# Side-chain edits in a minibinder against a Nocardioides HIT domain

The target is a HIT domain-containing protein from Nocardioides, and the sequence used here may be just one domain of it.

Target sequence: MSATSDDCIFCTIVAGEIPADVIGRSEHAIAFKDLNPQAPFHALVVPLDHHENVAASAAADPAVIGHLVALADTVARESGNPDYRLVANTGAAVGQSVFHTHFHVLGGSSRMSESLI

The starting design is a helical minibinder of 92 residues: SQLQIFEQLAPFLGPKANLLILRIVIRQGEKRGKLARRDARRLLRKLRRLKRDFERNGRRHSDRYWKRRIRRIFNELVRDVERHARELRRRQ

The site takes in the target's I9 and T12, which are helical, and the loop residues D6, D7, C8, E17, I18, P19, L35, N36, E52, S97, V98 and F99. The binder meets this mixed greasy and acidic surface with its first two helices and the loop between them.

All structures and outcomes here are computed, so any change in binding is a prediction that no experiment has checked. Each variant is made from the best design so far, called the incumbent, and compared with it. Edits always refer to binder residues.

## The patch around target I9

The edit I24→Q ranks far worse than the starting design. In helix 2, the binder's I24 rests against the target's D7, C8 and I9, whereas the glutamine variant cannot be placed on the target with any confidence. There are no new contacts to read, but a flexible polar amide is plausibly a poor substitute for a compact hydrocarbon on this surface.

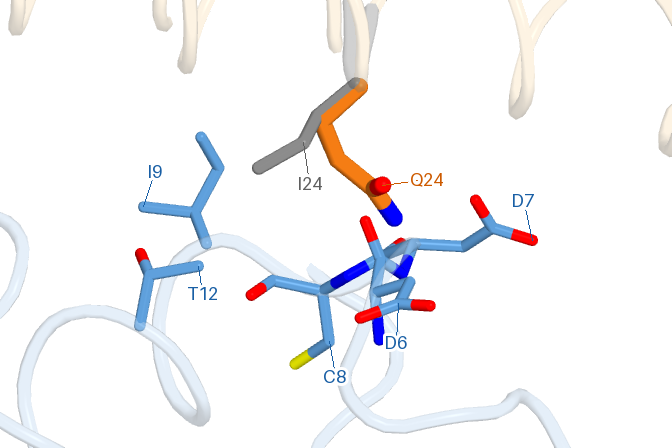
I24→Q, laid onto the earlier design's pose near target D7, C8 and I9, with the old side chain gray, the new one orange and target residues blue. In every panel, a dashed line is a polar contact in that particular model; some don't hold up in repeat predictions, and the text doesn't count them.

With L9→Y, predicted affinity stays about level. The leucine in binder helix 1 touches the target's L35, and tyrosine keeps that contact while reaching the target's I9 and I13. Covering more surface brings no evident reward here, and the starting design remains the incumbent.

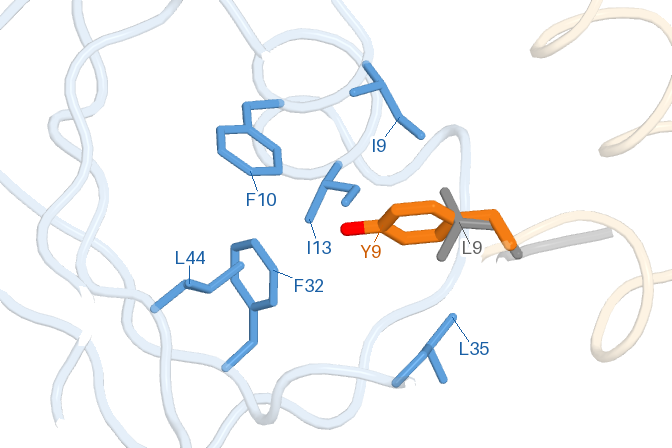
L9→Y among target residues including I9, I13 and L35.

## The connecting loop and its neighbors

L13→Y is predicted to boost binding. From the loop between the helices, the binder's leucine reaches only the target's P19. Tyrosine lies against the target's I18, P19 and L35 and forms a hydrogen bond to the P19 backbone, although the binder's L9 gives up its own contact with L35. The gain probably comes from pairing a broad ring, suited to these nonpolar side chains, with a hydroxyl that can engage the main chain. Y13 is carried forward.

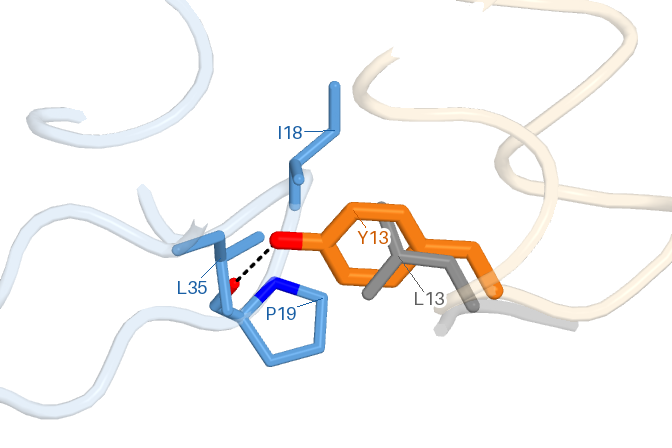
L13→Y beside target I18, P19 and L35.

Together, F12→G and L20→A rank far lower than the incumbent. The binder's F12 had covered the target's L35, and its L20 had met the target's T12 and I18. With both cut back, the model finds no reliable arrangement of the complex. Lost nonpolar surface is a likely cause, and glycine may also loosen helix 1, but the two effects cannot be separated here.

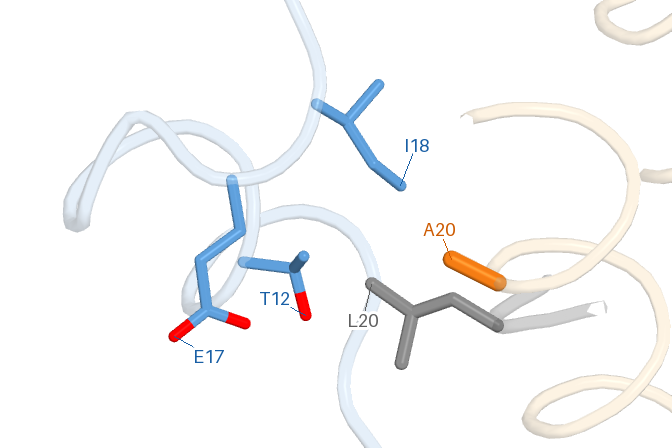
L20→A, one edit of the pair, near target T12, E17 and I18.

## Helix 4 and the edge of helix 1

V81→A leaves the ranking essentially unchanged. This position in binder helix 4 has no lasting contact with the target as either valine or alanine. Elsewhere, the binder's Q2 trades its hydrogen bond to the backbone of target S97 for contact with target F99, to no net effect. The edit is not kept.

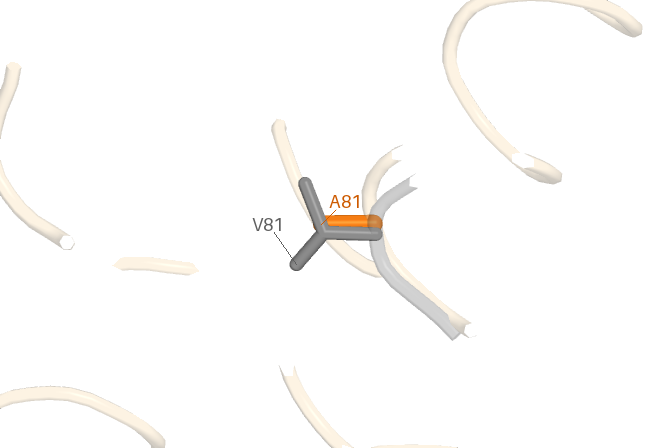
V81→A, with no target residue close enough to be drawn.

For Q8→D, the score again shows no real difference. The binder's glutamine leans on the target's N36, and aspartate keeps that contact while adding a backbone hydrogen bond to the same residue. An exposed hydrogen bond competes with water, which may be why this one earns nothing. The incumbent keeps Q8.

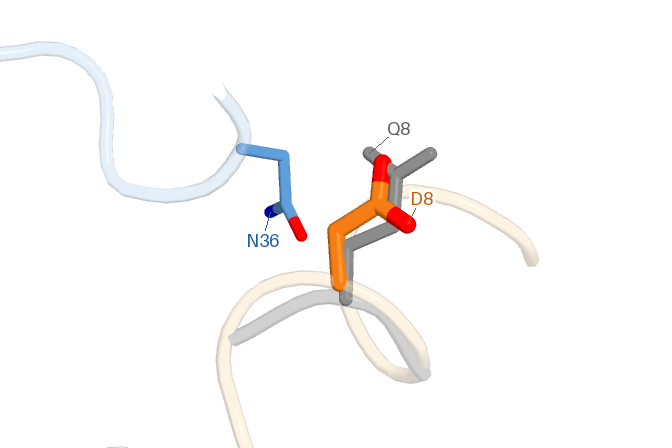
Q8→D next to target N36.

## Helix 2 along the acidic loop

Predicted affinity falls with I24→V. Valine touches the same target residues as isoleucine, D7, C8 and I9, but the binder's R23 loses its hydrogen bond to the backbone of target D6. Being one carbon shorter, valine probably fills the space less well and may let the helix settle differently.

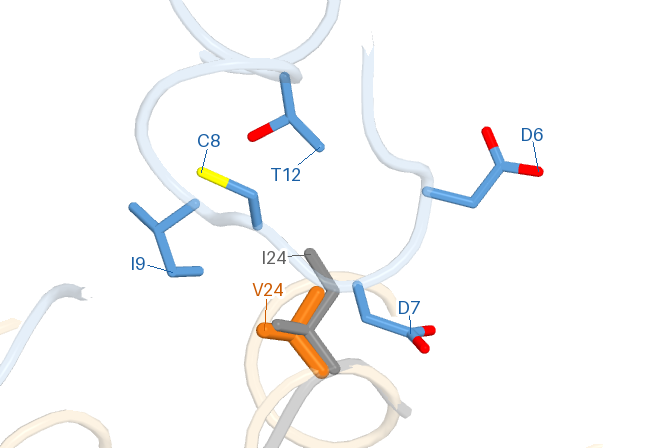
I24→V against target D7, C8 and I9, with D6 and T12 nearby.

The combination of R27→F and R32→E is far inferior by the score. Phenylalanine still touches the target's D7 but cannot make the salt bridge that arginine did. Glutamate at 32 drops the contact with target F99 and finds no other partner, and the binder's I21 comes away from target I9. Removing positive charge and adding negative charge near the target's D7 and E52 is a plausible explanation, though neither edit is tested alone.

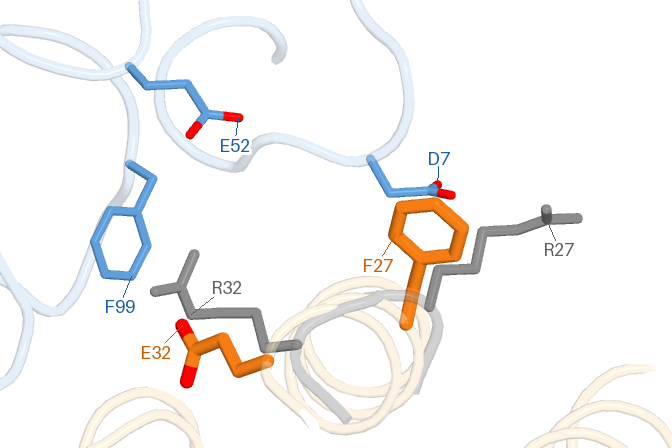
R27→F and R32→E with target D7, E52 and F99.

Pairing I21→V with R27→E is predicted to diminish binding sharply. In the incumbent, binder I21 contacts the target's I9 and I18, and R27 forms its salt bridge with target D7. The variant has no dependable docked structure. A glutamate facing an aspartate should repel it, and the shorter valine may weaken the packing, so either edit could contribute.

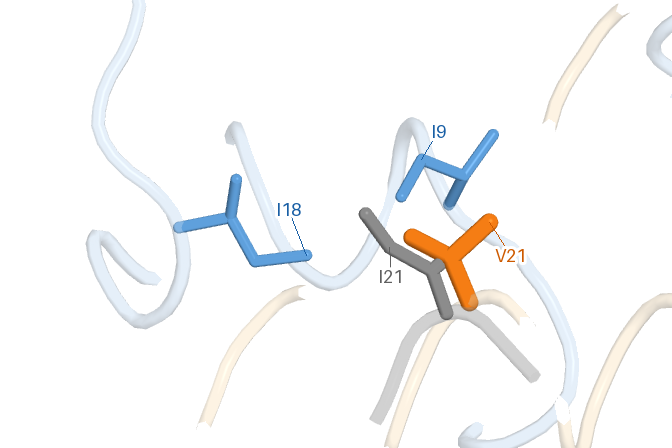
I21→V, one edit of the pair, near target I9 and I18.

I24→T ranks much worse. Threonine still reaches the target's D7, C8 and I9, while the binder's L20 loses touch with target T12. Threonine has roughly valine's shape, with a hydroxyl in place of a methyl group. Its larger penalty therefore suggests that polarity is costly here, on top of the loss of size.

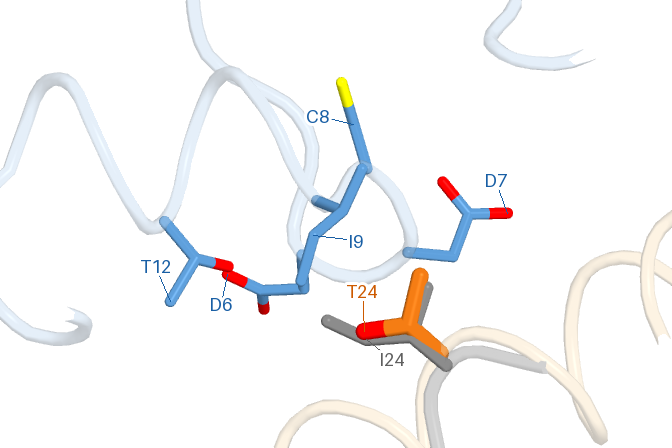
I24→T beside target D7, C8, I9 and T12.

## Helix 1 against target L35 and N36

F12→M brings a steep fall in predicted affinity. Methionine touches the target's L35 just as phenylalanine does. Elsewhere, binder Q28 gains contact with target D7 and binder I5 loses contact with target S97. These shifts do not readily explain so large a drop, though a flat, rigid ring may suit the position better than a flexible chain.

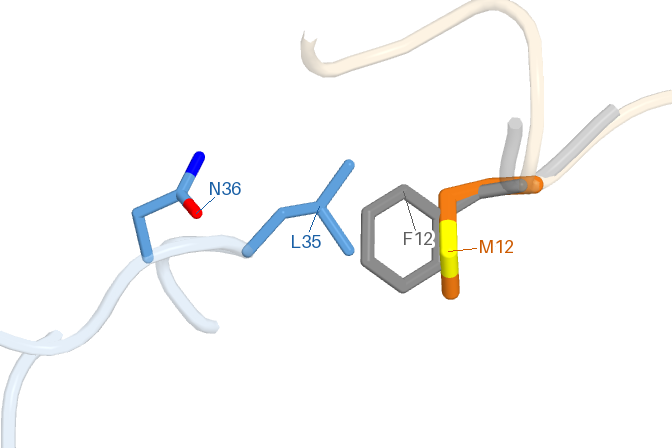
F12→M near target L35 and N36.

Q8→D combined with L9→F ranks about even with the incumbent. Aspartate again makes a backbone hydrogen bond to target N36, this time without the packing contact. The binder's L9, which in this incumbent touches target I9, becomes a phenylalanine that also reaches target L35. Binder Q28 gains target D7 and binder I5 loses target S97, just as with F12→M, so those shifts alone are unlikely to account for that earlier drop. Neither edit is kept.

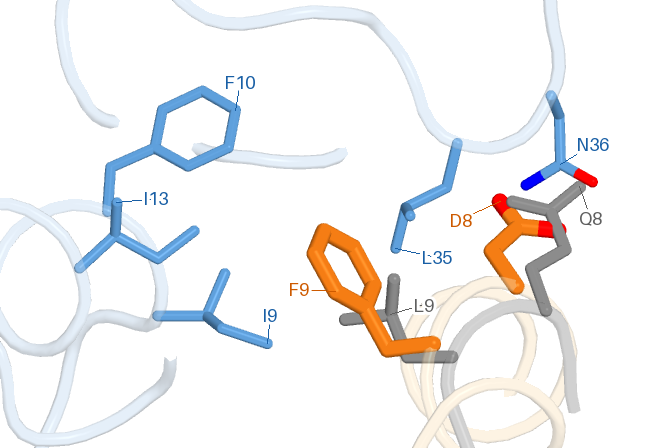
Q8→D and L9→F with target residues including I9, L35 and N36.

## The surface from target D7 to I18

Predicted binding is greatly diminished by I24→F. The isoleucine's contacts with target D7, C8 and I9 give way to a complex too uncertain to interpret. Phenylalanine is amply hydrophobic, so the likely difficulty is that its ring is too bulky for the space.

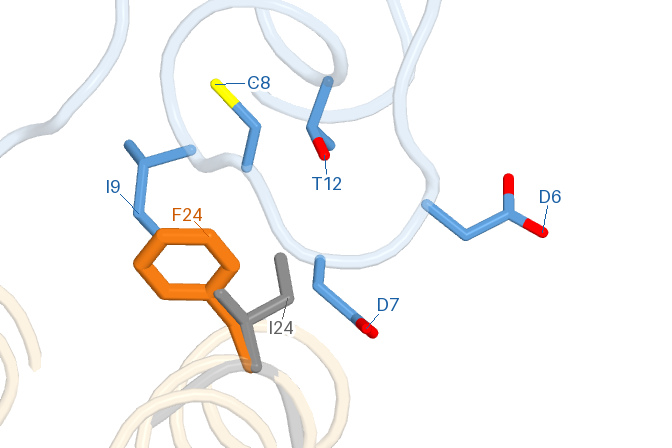
I24→F, laid onto the earlier design's pose near target D7, C8 and I9.

L20→M makes no appreciable difference to the ranking. Methionine preserves the leucine's contacts with target T12 and I18 and extends to target E17. The position seems to accept another sizeable nonpolar side chain without rewarding the extra reach, and leucine stays.

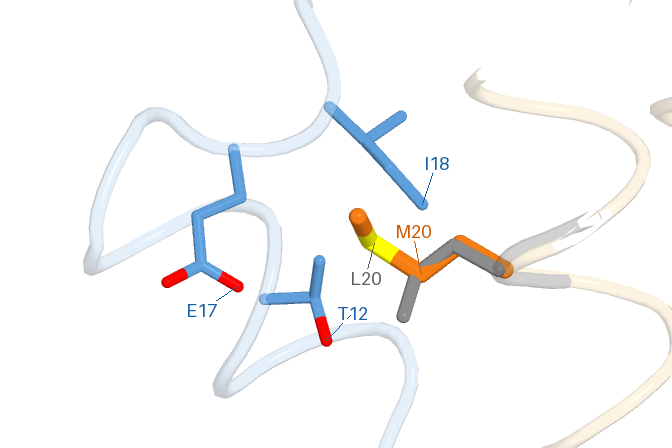
L20→M alongside target T12, E17 and I18.

The variant carrying F12→H and L20→I is superior by the score. Histidine takes over the phenylalanine's contact with target L35, while isoleucine keeps target I18 and lets go of target T12. The contacts offer no clear reason for the gain, and it cannot be assigned to either edit. Histidine does preserve a flat ring at 12, which fits the idea raised by methionine. Both edits join Y13 in the new incumbent.

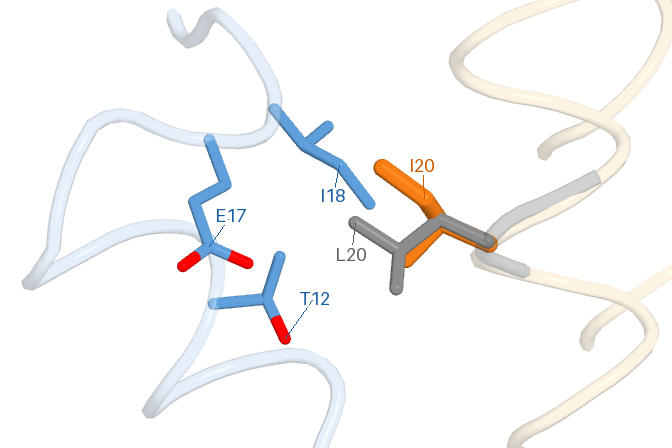
L20→I, one edit of the pair, near target T12, E17 and I18.

Predicted affinity rises with A17→V. The alanine in binder helix 2 only grazes the target's I18, whereas valine sits firmly against it, and the binder's I21 no longer touches that residue. The added methyl groups probably close a small gap over a hydrophobic side chain. V17 is carried forward.

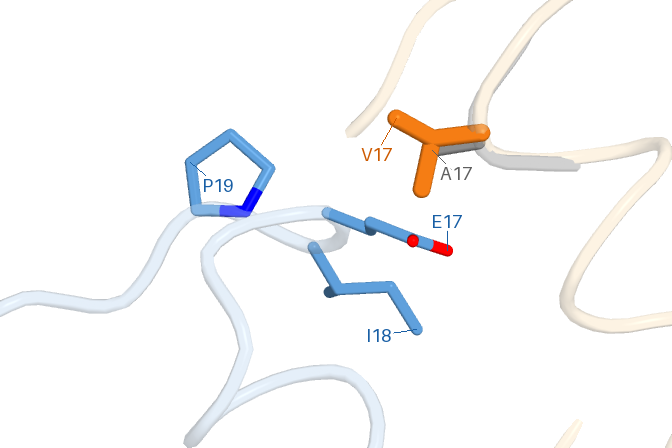
A17→V beside target E17, I18 and P19.

Tried on this updated incumbent, I24→F ranks far lower. This time the variant can be placed: the ring spreads over target D6, D7, I9 and T12 but loses the isoleucine's contact with C8, and binder I5 parts from target I9. The ring apparently cannot sit where isoleucine does and disturbs the packing nearby.

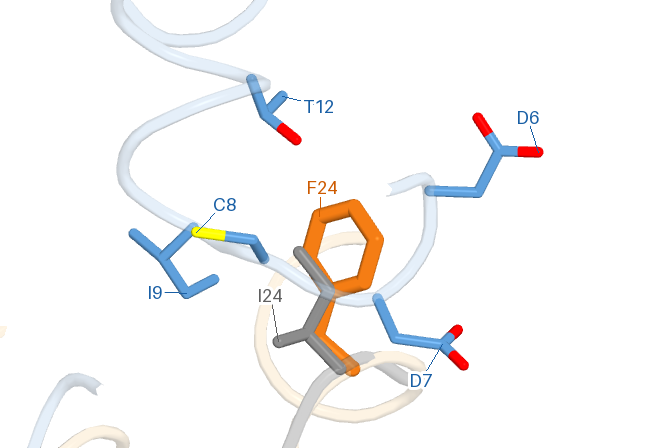
I24→F in the updated design, among target D6, D7, C8, I9 and T12.

## The binder's N-terminus

S1→K is predicted to diminish binding. The binder's serine just brushes target S97, while lysine makes no persistent contact, and the neighboring Q2 loses its hydrogen bond to the S97 backbone. The longer, charged residue may unsettle the start of the helix. That bond also disappears with V81→A at no cost, however, so its loss is at most a partial explanation.

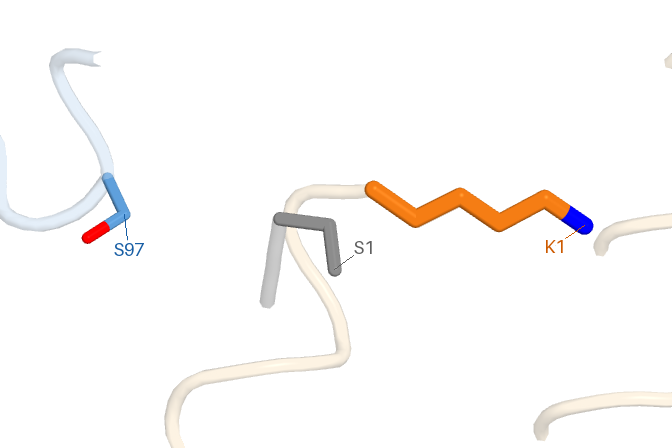
S1→K near target S97.

## Helix 2 beside target I18

I20→A ranks worse than the incumbent. The binder's isoleucine lies against target I18, and alanine is too short to stay in contact with the target at all. Since leucine, methionine and isoleucine all serve here, the position appears to need enough nonpolar bulk to cross the gap. I20 is retained.

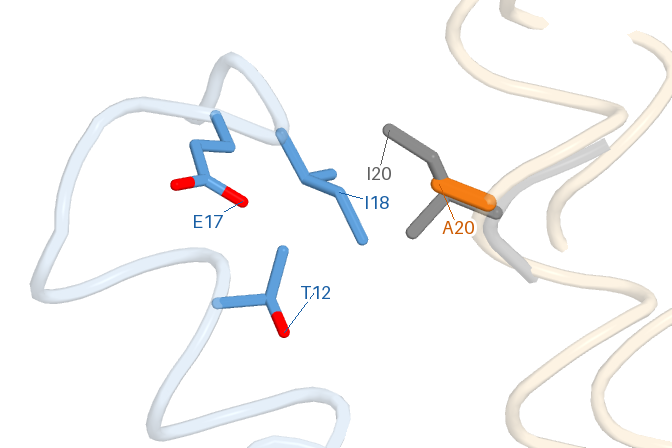
I20→A near target T12, E17 and I18.

## What the target wants from a binder

The best design carries F12→H, L13→Y, A17→V and L20→I. It ranks far better than the start, and its interface is predicted with confidence.

Final sequence: SQLQIFEQLAPHYGPKVNLIILRIVIRQGEKRGKLARRDARRLLRKLRRLKRDFERNGRRHSDRYWKRRIRRIFNELVRDVERHARELRRRQ

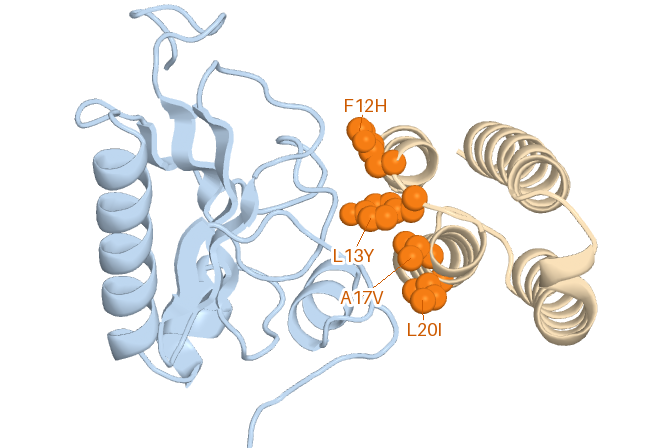
The whole final complex, with the target pale blue, the binder pale orange and the side chains that differ from the start shown as orange spheres.

The predictions favor close nonpolar packing over the target's I9, I18, P19 and L35. Binder position 24, against target D7, C8 and I9, is the most demanding of those explored: isoleucine outranks the smaller valine and is far ahead of polar threonine or glutamine and bulky phenylalanine. Binder I5, L9 and I21 complete the cover over target I9.

Around target I18, the predictions favor tyrosine at binder position 13, which also bonds to the backbone of target P19, with valine at 17 and a substantial nonpolar residue at 20. Alanine appears too small at either of the latter positions. At binder position 12, over target L35, a flat ring looks preferable to methionine, though histidine is supported only in combination with I20.

The acidic rim appears to want positive partners. In the final model, binder R23 and R27 form salt bridges with target D7, and K31 and R32 with target E52. Both variants that replace R27 rank far lower, although each carries another edit, so the cautious course is to keep these charges and avoid acids there. At the N-terminus, serine is favored over lysine. Extra contacts from binder positions 8 and 9 bring no predicted gain, which suggests that fit matters more on this target than the amount of surface touched.